# Side chains at the interface of a DUF2591 minibinder

The starting design is a 67-residue minibinder that lays a long loop and neighboring strands against a DUF2591 domain-containing protein from Comamonadaceae. All structures here are computed, and every change in binding is a prediction rather than a measurement.

Target sequence: MRVSDLSGSLLDHWVAKAINSAPGPRYSSSWGDGGPLIDKHFIHVAPMPGKGRTWCAIVVSDSVRGTWREGPDPLVAGMRALVASKFGAEVPD

Starting design: QSLYDLAAKNAGKTITVRGVEYEVVPGLGSPRPYYYSAYNIETKKMELLKLTEAEYNEVVEKLKALQ

Here is the predicted structure of the unmutated complex.
């Protein structure tokens, strides 16, 4: 499954895997759960100019896995960027 | 702090970095030193640039000049 297609509980599941944590928190829909990860993992989030309500995010690092990811809101974009930073553009189905 | 704040105040304006035109974008998060994110007008893609200290200071001055 492409990381760009992850949302909801499936995205949250892969976020938990990316940070080696137990499943359960709603990282992509709760700022209380996802916001600390934005800070801890150096996630930069910005609106995409000229693309409606599209948000872009990237893990800011010297790593080649740091690539821009998109989402309908800052948490989804940021959590997709975190997952991709660990696993690349695709995760197992 | 000052680059993040300057970018937010100048969002939508254009600057040139390394001979490339970018649209200034606001951002959230804790960016690392000497990283600058902007929208490449020609390619229509967000870019994250790792700048030298000198380039970073130049971008700061260009953003100040836009105000």
């Amino acid at each position: 499954m492409r990381v760009s297609d992850l949302s909801g509980s499936l995205l949250d599941h892969w976020v938990a895997k990316a940070i080696n944590s137990a499943p359960g928190p709603r990282y992509s829909s709760s700022w209380g759960d996802g916001g600390p990860l934005i800070d801890k993992h150096f996630i930069h989030v910005a609106p995409m100019p000229g693309k409606g309500r599209t948000w872009c995010a990237i893990v800011v690092s010297d790593s080649v896995r740091g690539t821009w990811r998109e989402g309908p809101d800052p948490l989804v974009a940021g959590m997709r960027a975190l997952v991709a930073s660990k696993f690349g553009a695709e995760v197992p189905d | 702090q000052s680059l993040y704040d300057l970018a937010a105040k100048n969002a939508g304006k254009t600057i040139t970095v390394r001979g490339v035109e970018y649209e200034v974008v606001p951002g959230l998060g804790s960016p690392r030193p000497y990283y600058y994110s902007a929208y490449n007008i020609e390619t229509k893609k967000m870019e994250l640039l790792k700048l030298t200290e000198a380039e970073y200071n130049e971008v700061v001055e260009k953003l100040k000049a836009l105000q």

Target residues are always labelled as such; all others belong to the binder. In the loop, L28 pairs backbone to backbone with target V45, S30 hydrogen-bonds to target D39, and R32 lies against target F42 and V60. From the strands, Y39, M46 and L48 cover a largely nonpolar surface that includes target M48, I58 and W68, while Y35 and K50 reach target D62.

Each mutant is made from the current lead, initially the starting design, and compared with it.

## The rim of the interface

What follows from E23->K with Y35->L? E23 rests on target P49, while Y35 covers target V60 and hydrogen-bonds to target D62.

Prediction: The mutant is expected to be a far weaker binder, and no reliable complex emerges. Leucine cannot make the tyrosine's hydrogen bond, which may matter, but so may the charge reversal at position 23.

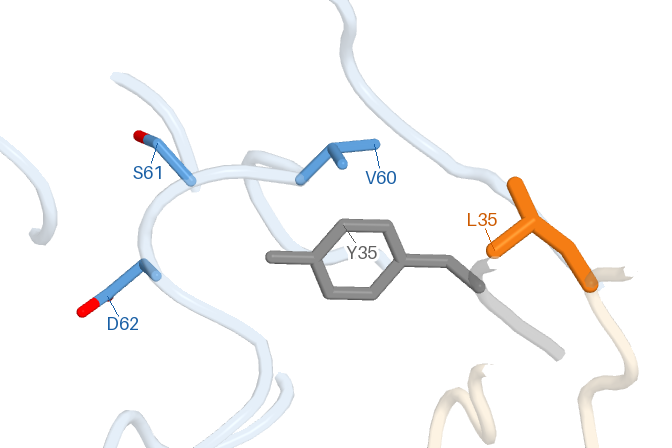
Y35->L beside target V60, S61 and D62, with the old side chain gray, the new one orange and target residues blue. Throughout, dashed lines are the polar contacts of just the one model drawn; the description keeps to bonds found in a majority of the models.

How does S30->R with Y39->F fare? S30 hydrogen-bonds to target D39, and Y39 lies on target M48 and P49.

Prediction: It is predicted to bind more tightly and becomes the current lead, carrying both replacements forward. R30 forms a salt bridge with target D39, hydrogen-bonds to its backbone and reaches target F42. F39 keeps the old ring's contacts. The long, positive arginine is the likelier contributor, though neither replacement is tested alone.

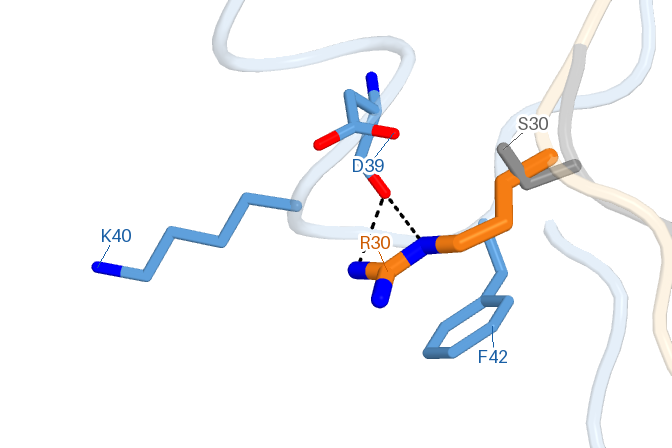
S30->R with target D39, K40 and F42.

R32 lies across target F42 and V60 and hydrogen-bonds to the latter's backbone. The binder's own V60, in its second helix, has no lasting target contact. What do R32->V and V60->I do?

Prediction: Computed binding is about the same, so the current lead stays. V32 still touches target F42 and V60, although the arginine's hydrogen bond goes, as does one from the L28 backbone to target H44. Nonpolar contact may be the main job of position 32.

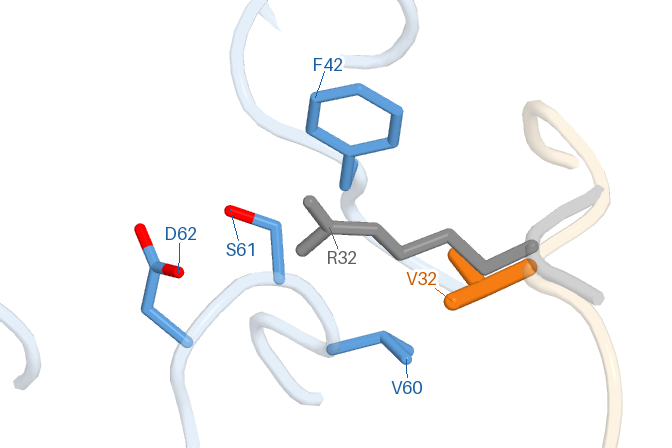
R32->V with target F42, V60, S61 and D62.

## Around target H44 and W68

What is the effect of L28->K with M46->Y? The L28 backbone bonds to target H44 and V45. M46 fits against target M48, C56 and W68, and its backbone bonds to that tryptophan.

Prediction: The predicted effect is strongly negative, leaving the binder's placement uncertain. A rigid ring may not fit where flexible methionine does, though the new charge in the loop could also be responsible.

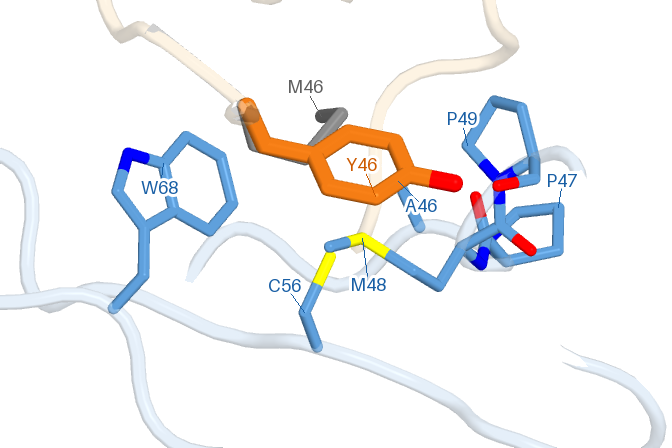
M46->Y laid onto the earlier design's pose, among target A46, P47, M48, P49, C56 and W68.

E23 contacts target P49, and S37 hydrogen-bonds to target H44 while touching target W68. Where does a mutant with E23->V and S37->Y rank?

Prediction: It ranks far worse, with no dependable bound arrangement. Tyrosine plausibly overfills the space that serine occupies between two target rings, but its effect cannot be separated from that of V23.

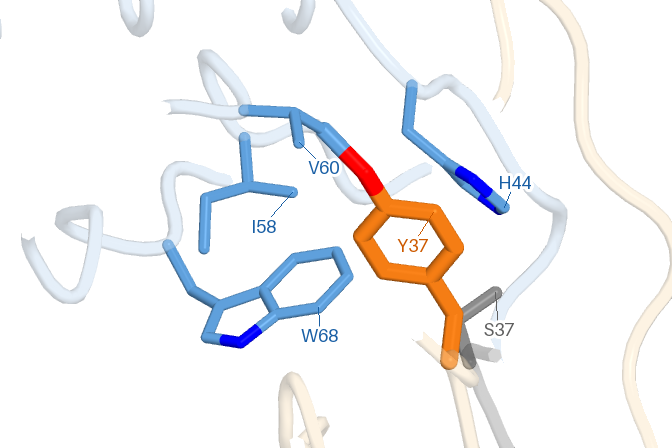
S37->Y with target H44, I58, V60 and W68.

## The loop, from target P47 to target F42

What happens with P26->I and R32->W? P26 sits against target P47, and R32 spans target F42 and V60.

Prediction: The pair is computed to be highly unfavorable, and the binder finds no convincing position. Losing proline may loosen the loop, tryptophan may be too bulky, or both.

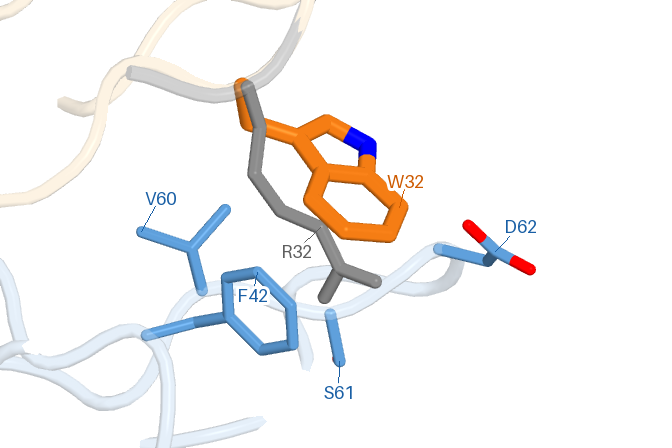
R32->W with target F42, V60, S61 and D62.

G27 only grazes target H44, V45 and A46, whereas R30 pairs with target D39 and leans on target F42. How do G27->W and R30->Y change binding?

Prediction: The mutant is predicted to bind more weakly. Y30 keeps target F42 and makes a backbone hydrogen bond with target I43, but the salt bridge is gone. W27 adds little contact, and Y4 and L28 lose their hydrogen bonds to target H44. Both lost charge pairing and a displaced loop could contribute.

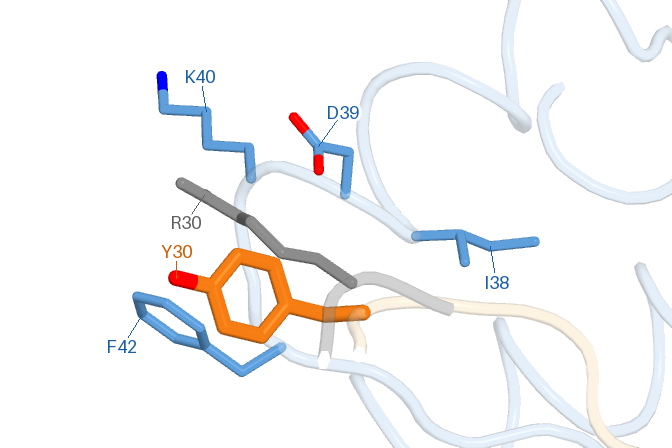
R30->Y with target I38, D39, K40 and F42.

What about R32->D with S37->A? The arginine covers target F42 and V60, and the serine hydrogen-bonds to target H44.

Prediction: This mutant ranks worse. A37 touches target H44 and W68 but has no hydroxyl to offer, and D32 makes no persistent contact. Hydrogen bonds from R30 to the target D39 backbone and from Y35 to target D62 also disappear. A short acid probably suits this nonpolar patch poorly, especially near target D62.

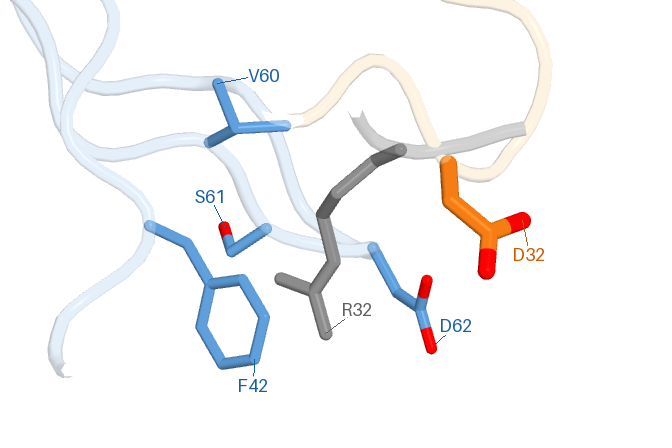
R32->D with target F42, V60, S61 and D62.

## The fourth strand

M46 meets target M48, C56 and W68, while L48 meets target I58, V60 and W68. What comes of M46->F with L48->V?

Prediction: A far weaker binder is expected, with no trustworthy model of the complex. Both replacements are nonpolar, so shape probably matters: phenylalanine may crowd its site, and valine may fall short of the surface leucine reaches.

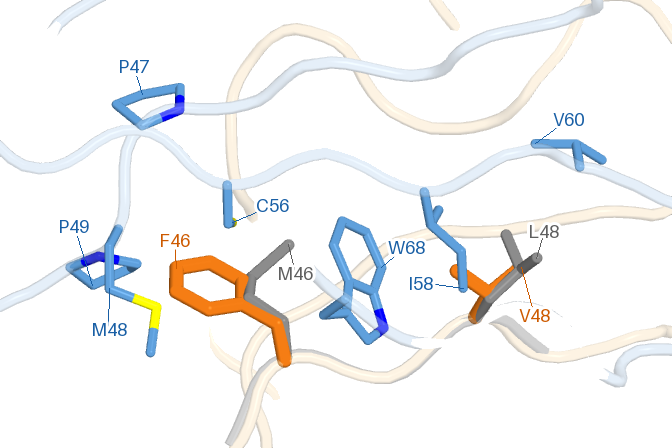
M46->F and L48->V laid onto the earlier design's pose, with target P47, M48, P49, C56, I58, V60 and W68.

How does P26->Y with K50->E compare? P26 rests on target P47, and in the current lead K50 only brushes target D62.

Prediction: It ranks far worse and cannot be placed reliably. Glutamate may be repelled by target D62, and the loop again loses a proline that could be setting its shape.

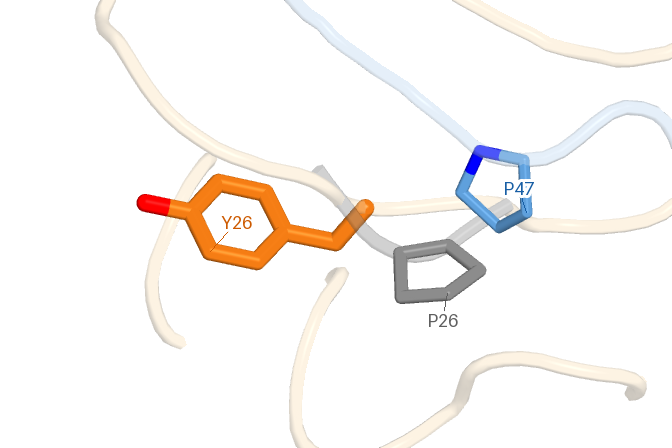
P26->Y beside target P47.

## The loop and the N-terminal region

T16, on the first strand, makes no regular contact with the target, while R32 touches target F42 and V60. What do T16->K and R32->V bring?

Prediction: The predicted effect is neutral, and neither replacement is kept. K16 stays out of the interface, and V32 preserves the nonpolar contacts. The L28 hydrogen bond to target H44 is lost again, apparently at little cost.

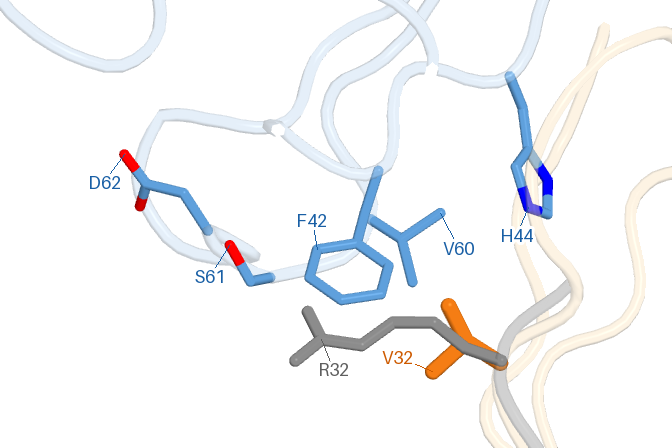
R32->V with target F42, H44, V60, S61 and D62.

What results from P31->Y with R32->Y? P31 skims target F42, and R32 engages target F42 and V60.

Prediction: The combination is computed to be unfavorable. Y31 reaches target H44, but Y4 and L28 lose their hold on that histidine, and Y32 has no stable contact. The loop seems to trade established interactions for a less useful one.

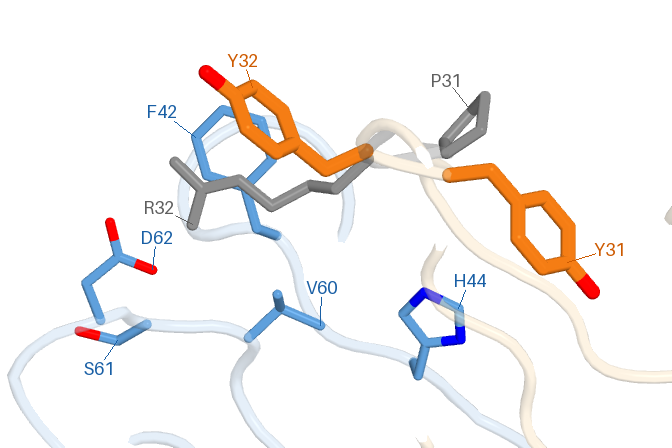
R32->Y and P31->Y with target F42, H44, V60, S61 and D62.

S2 has no settled target contact, and L28 bonds through its backbone to target H44 and V45. How do S2->D and L28->S fare?

Prediction: The mutant is predicted to bind far more weakly, without a well-defined pose. Backbone contacts alone do not explain this, since serine could make them too. Leucine may help support the loop, which would also fit the L28->K mutant, though neither replacement is isolated.

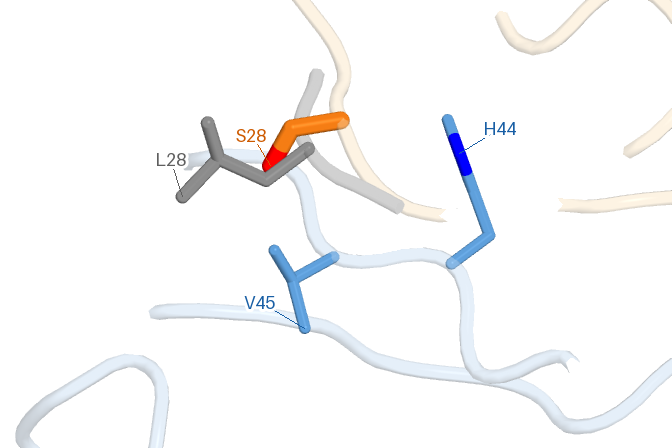
L28->S with target H44 and V45.

What is the effect of Y4->D with G27->V? Y4, in the first helix, lies against target H44 and hydrogen-bonds to it. G27 makes only glancing contact with target H44, V45 and A46.

Prediction: The predicted effect is strongly positive, and both replacements enter the current lead. V27 settles on target H44 and A46, while D4 has no steady partner on the target. R30 gains hydrogen bonds to the target K40 backbone and, through its own backbone, to target H44. L28 and S37 lose theirs to that histidine, and E23 leaves target P49. Valine plausibly fills space that glycine leaves empty.

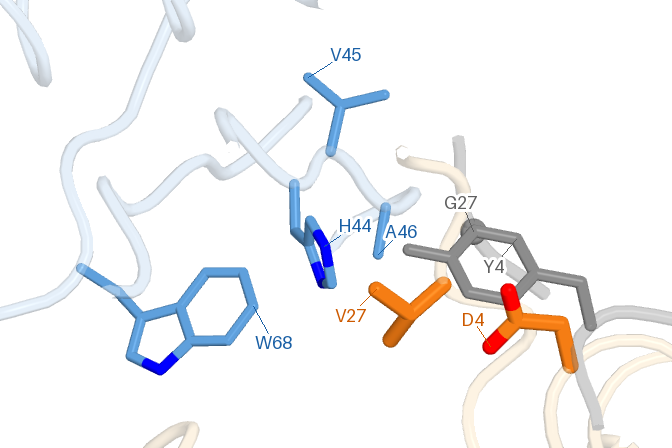
G27->V and Y4->D with target H44, V45, A46 and W68.

## Around target V60

In the current lead, R32 still contacts target F42 and V60, and M46 lies on target C56 and W68. Where does R32->W with M46->Y rank?

Prediction: It ranks far worse, and its binding mode is unresolved. Either large ring could disrupt the fit; each has also appeared in an earlier mutant with the same outcome.

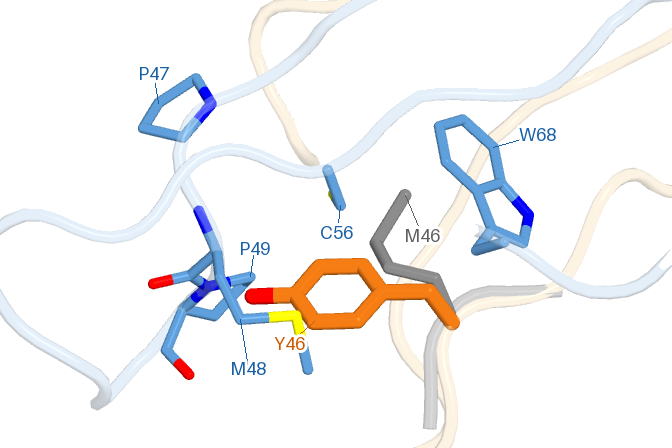
M46->Y laid onto the earlier design's pose, with target P47, M48, P49, C56 and W68.

D4 has no consistent target contact, while R32 rests on target F42 and V60. What happens when the reversal D4->Y accompanies R32->V?

Prediction: Binding is expected to be essentially unchanged, and the current lead is retained. Y4 touches target H44 again, V32 keeps the nonpolar contacts, and R30 loses its bond to target K40. Since R32->V appears neutral elsewhere, position 4 probably matters little, pointing to V27 as the source of the earlier gain.

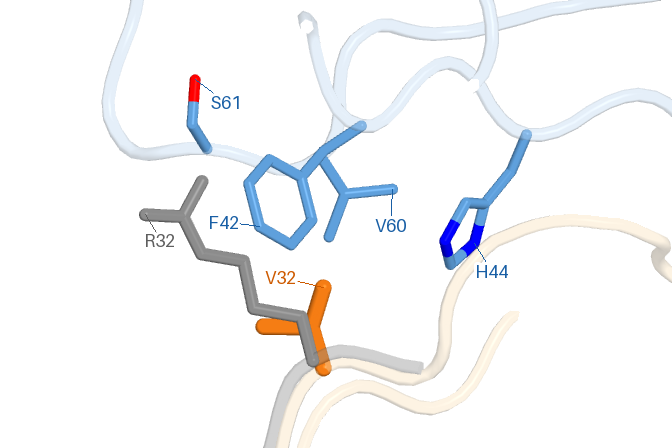
R32->V with target F42, H44, V60 and S61.

## The loop over target F42, H44 and A46

How does P31->L with E47->M turn out? P31 has only slight contact with target F42, as does E47 with target W68.

Prediction: It is expected to be a weaker binder. L31 meets target H44, and E23, V25 and S37 gain contacts, but R30 loses its hydrogen bonds to target K40 and H44. Proline may hold the loop in a useful shape, consistent with the P31->Y mutant.

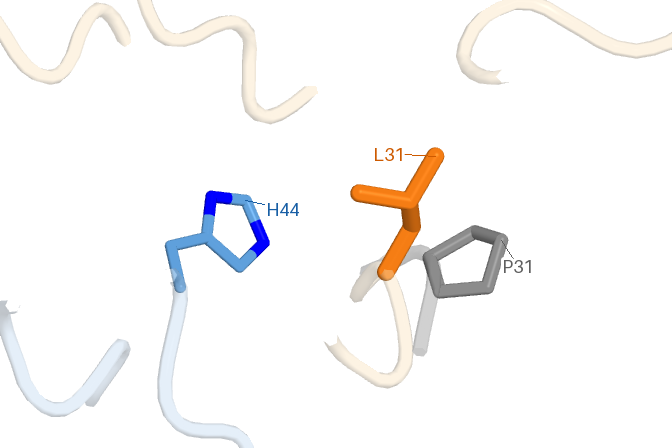
P31->L beside target H44.

R30 forms a salt bridge with target D39 and hydrogen-bonds to the backbone of target D39 and K40. R32 covers target F42 and V60. What do R30->V and R32->F do?

Prediction: The predicted effect is negative. V30 touches target D39 and F42 and retains the backbone bond to target H44, but cannot supply arginine's polar interactions. F32 contacts target F42, V60 and D62 without a hydrogen bond. As with R30->Y, the missing salt bridge is a likely cost, though F32 may share the blame.

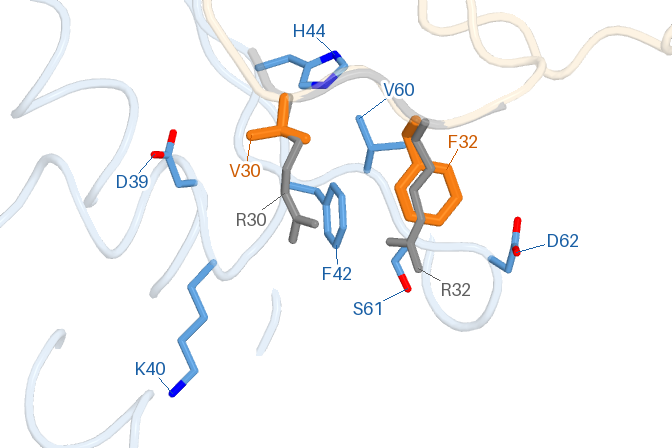
R30->V and R32->F with target D39, K40, F42, H44, V60, S61 and D62.

What follows from V27->L with F39->W? V27 sits on target H44 and A46, and F39 on target M48 and P49.

Prediction: This mutant is predicted to bind far more weakly. L27 keeps target H44 but loses target A46, W39 keeps the same partners, and R30 loses its bond to target K40. E23, V25 and L28 gain contacts, so the size of the drop is not readily explained. The larger side chains may disturb a close fit.

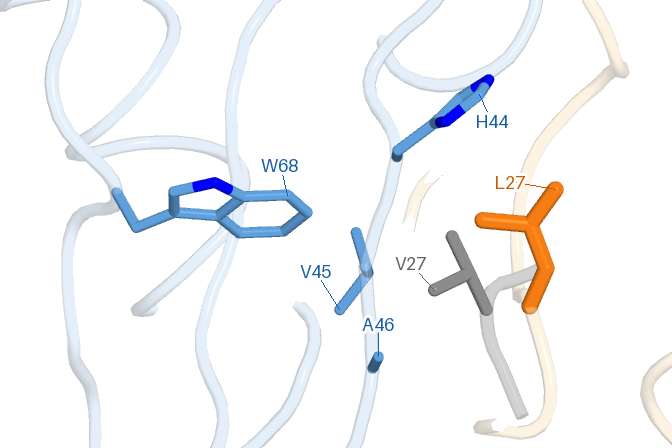
V27->L with target H44, V45, A46 and W68.

## The whole interface

The best design of the series carries Y4->D, G27->V, S30->R and Y39->F. It is predicted to bind far more tightly than the starting design, with a confidently modelled interface.

Final design: QSLDDLAAKNAGKTITVRGVEYEVVPVLGRPRPYYYSAFNIETKKMELLKLTEAEYNEVVEKLKALQ

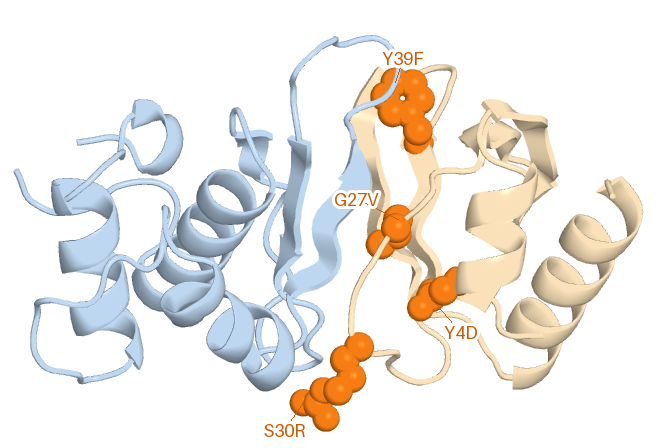
The final complex, with the target pale blue, the binder pale orange and side chains that differ from the start as orange spheres.

The predictions favor a loop that pairs its backbone with target V45 through L28, sets a compact nonpolar side chain at position 27 against target H44 and A46, and offers arginine at position 30 to target D39. At position 32, either arginine or valine can cover target F42 and V60. On the strands, they favor Y35 hydrogen-bonding to target D62 with K50 nearby, a small residue at position 37, phenylalanine at position 39 on target M48 and P49, and flexible nonpolar M46 and L48 across target C56, W68, I58 and V60.

Because the replacements come in pairs, the warnings about single positions are inferences. The predictions argue against removing P26, P31 or L28, placing acids near target D62, going larger than valine at position 27, and putting aromatic rings at positions 32, 37 or 46.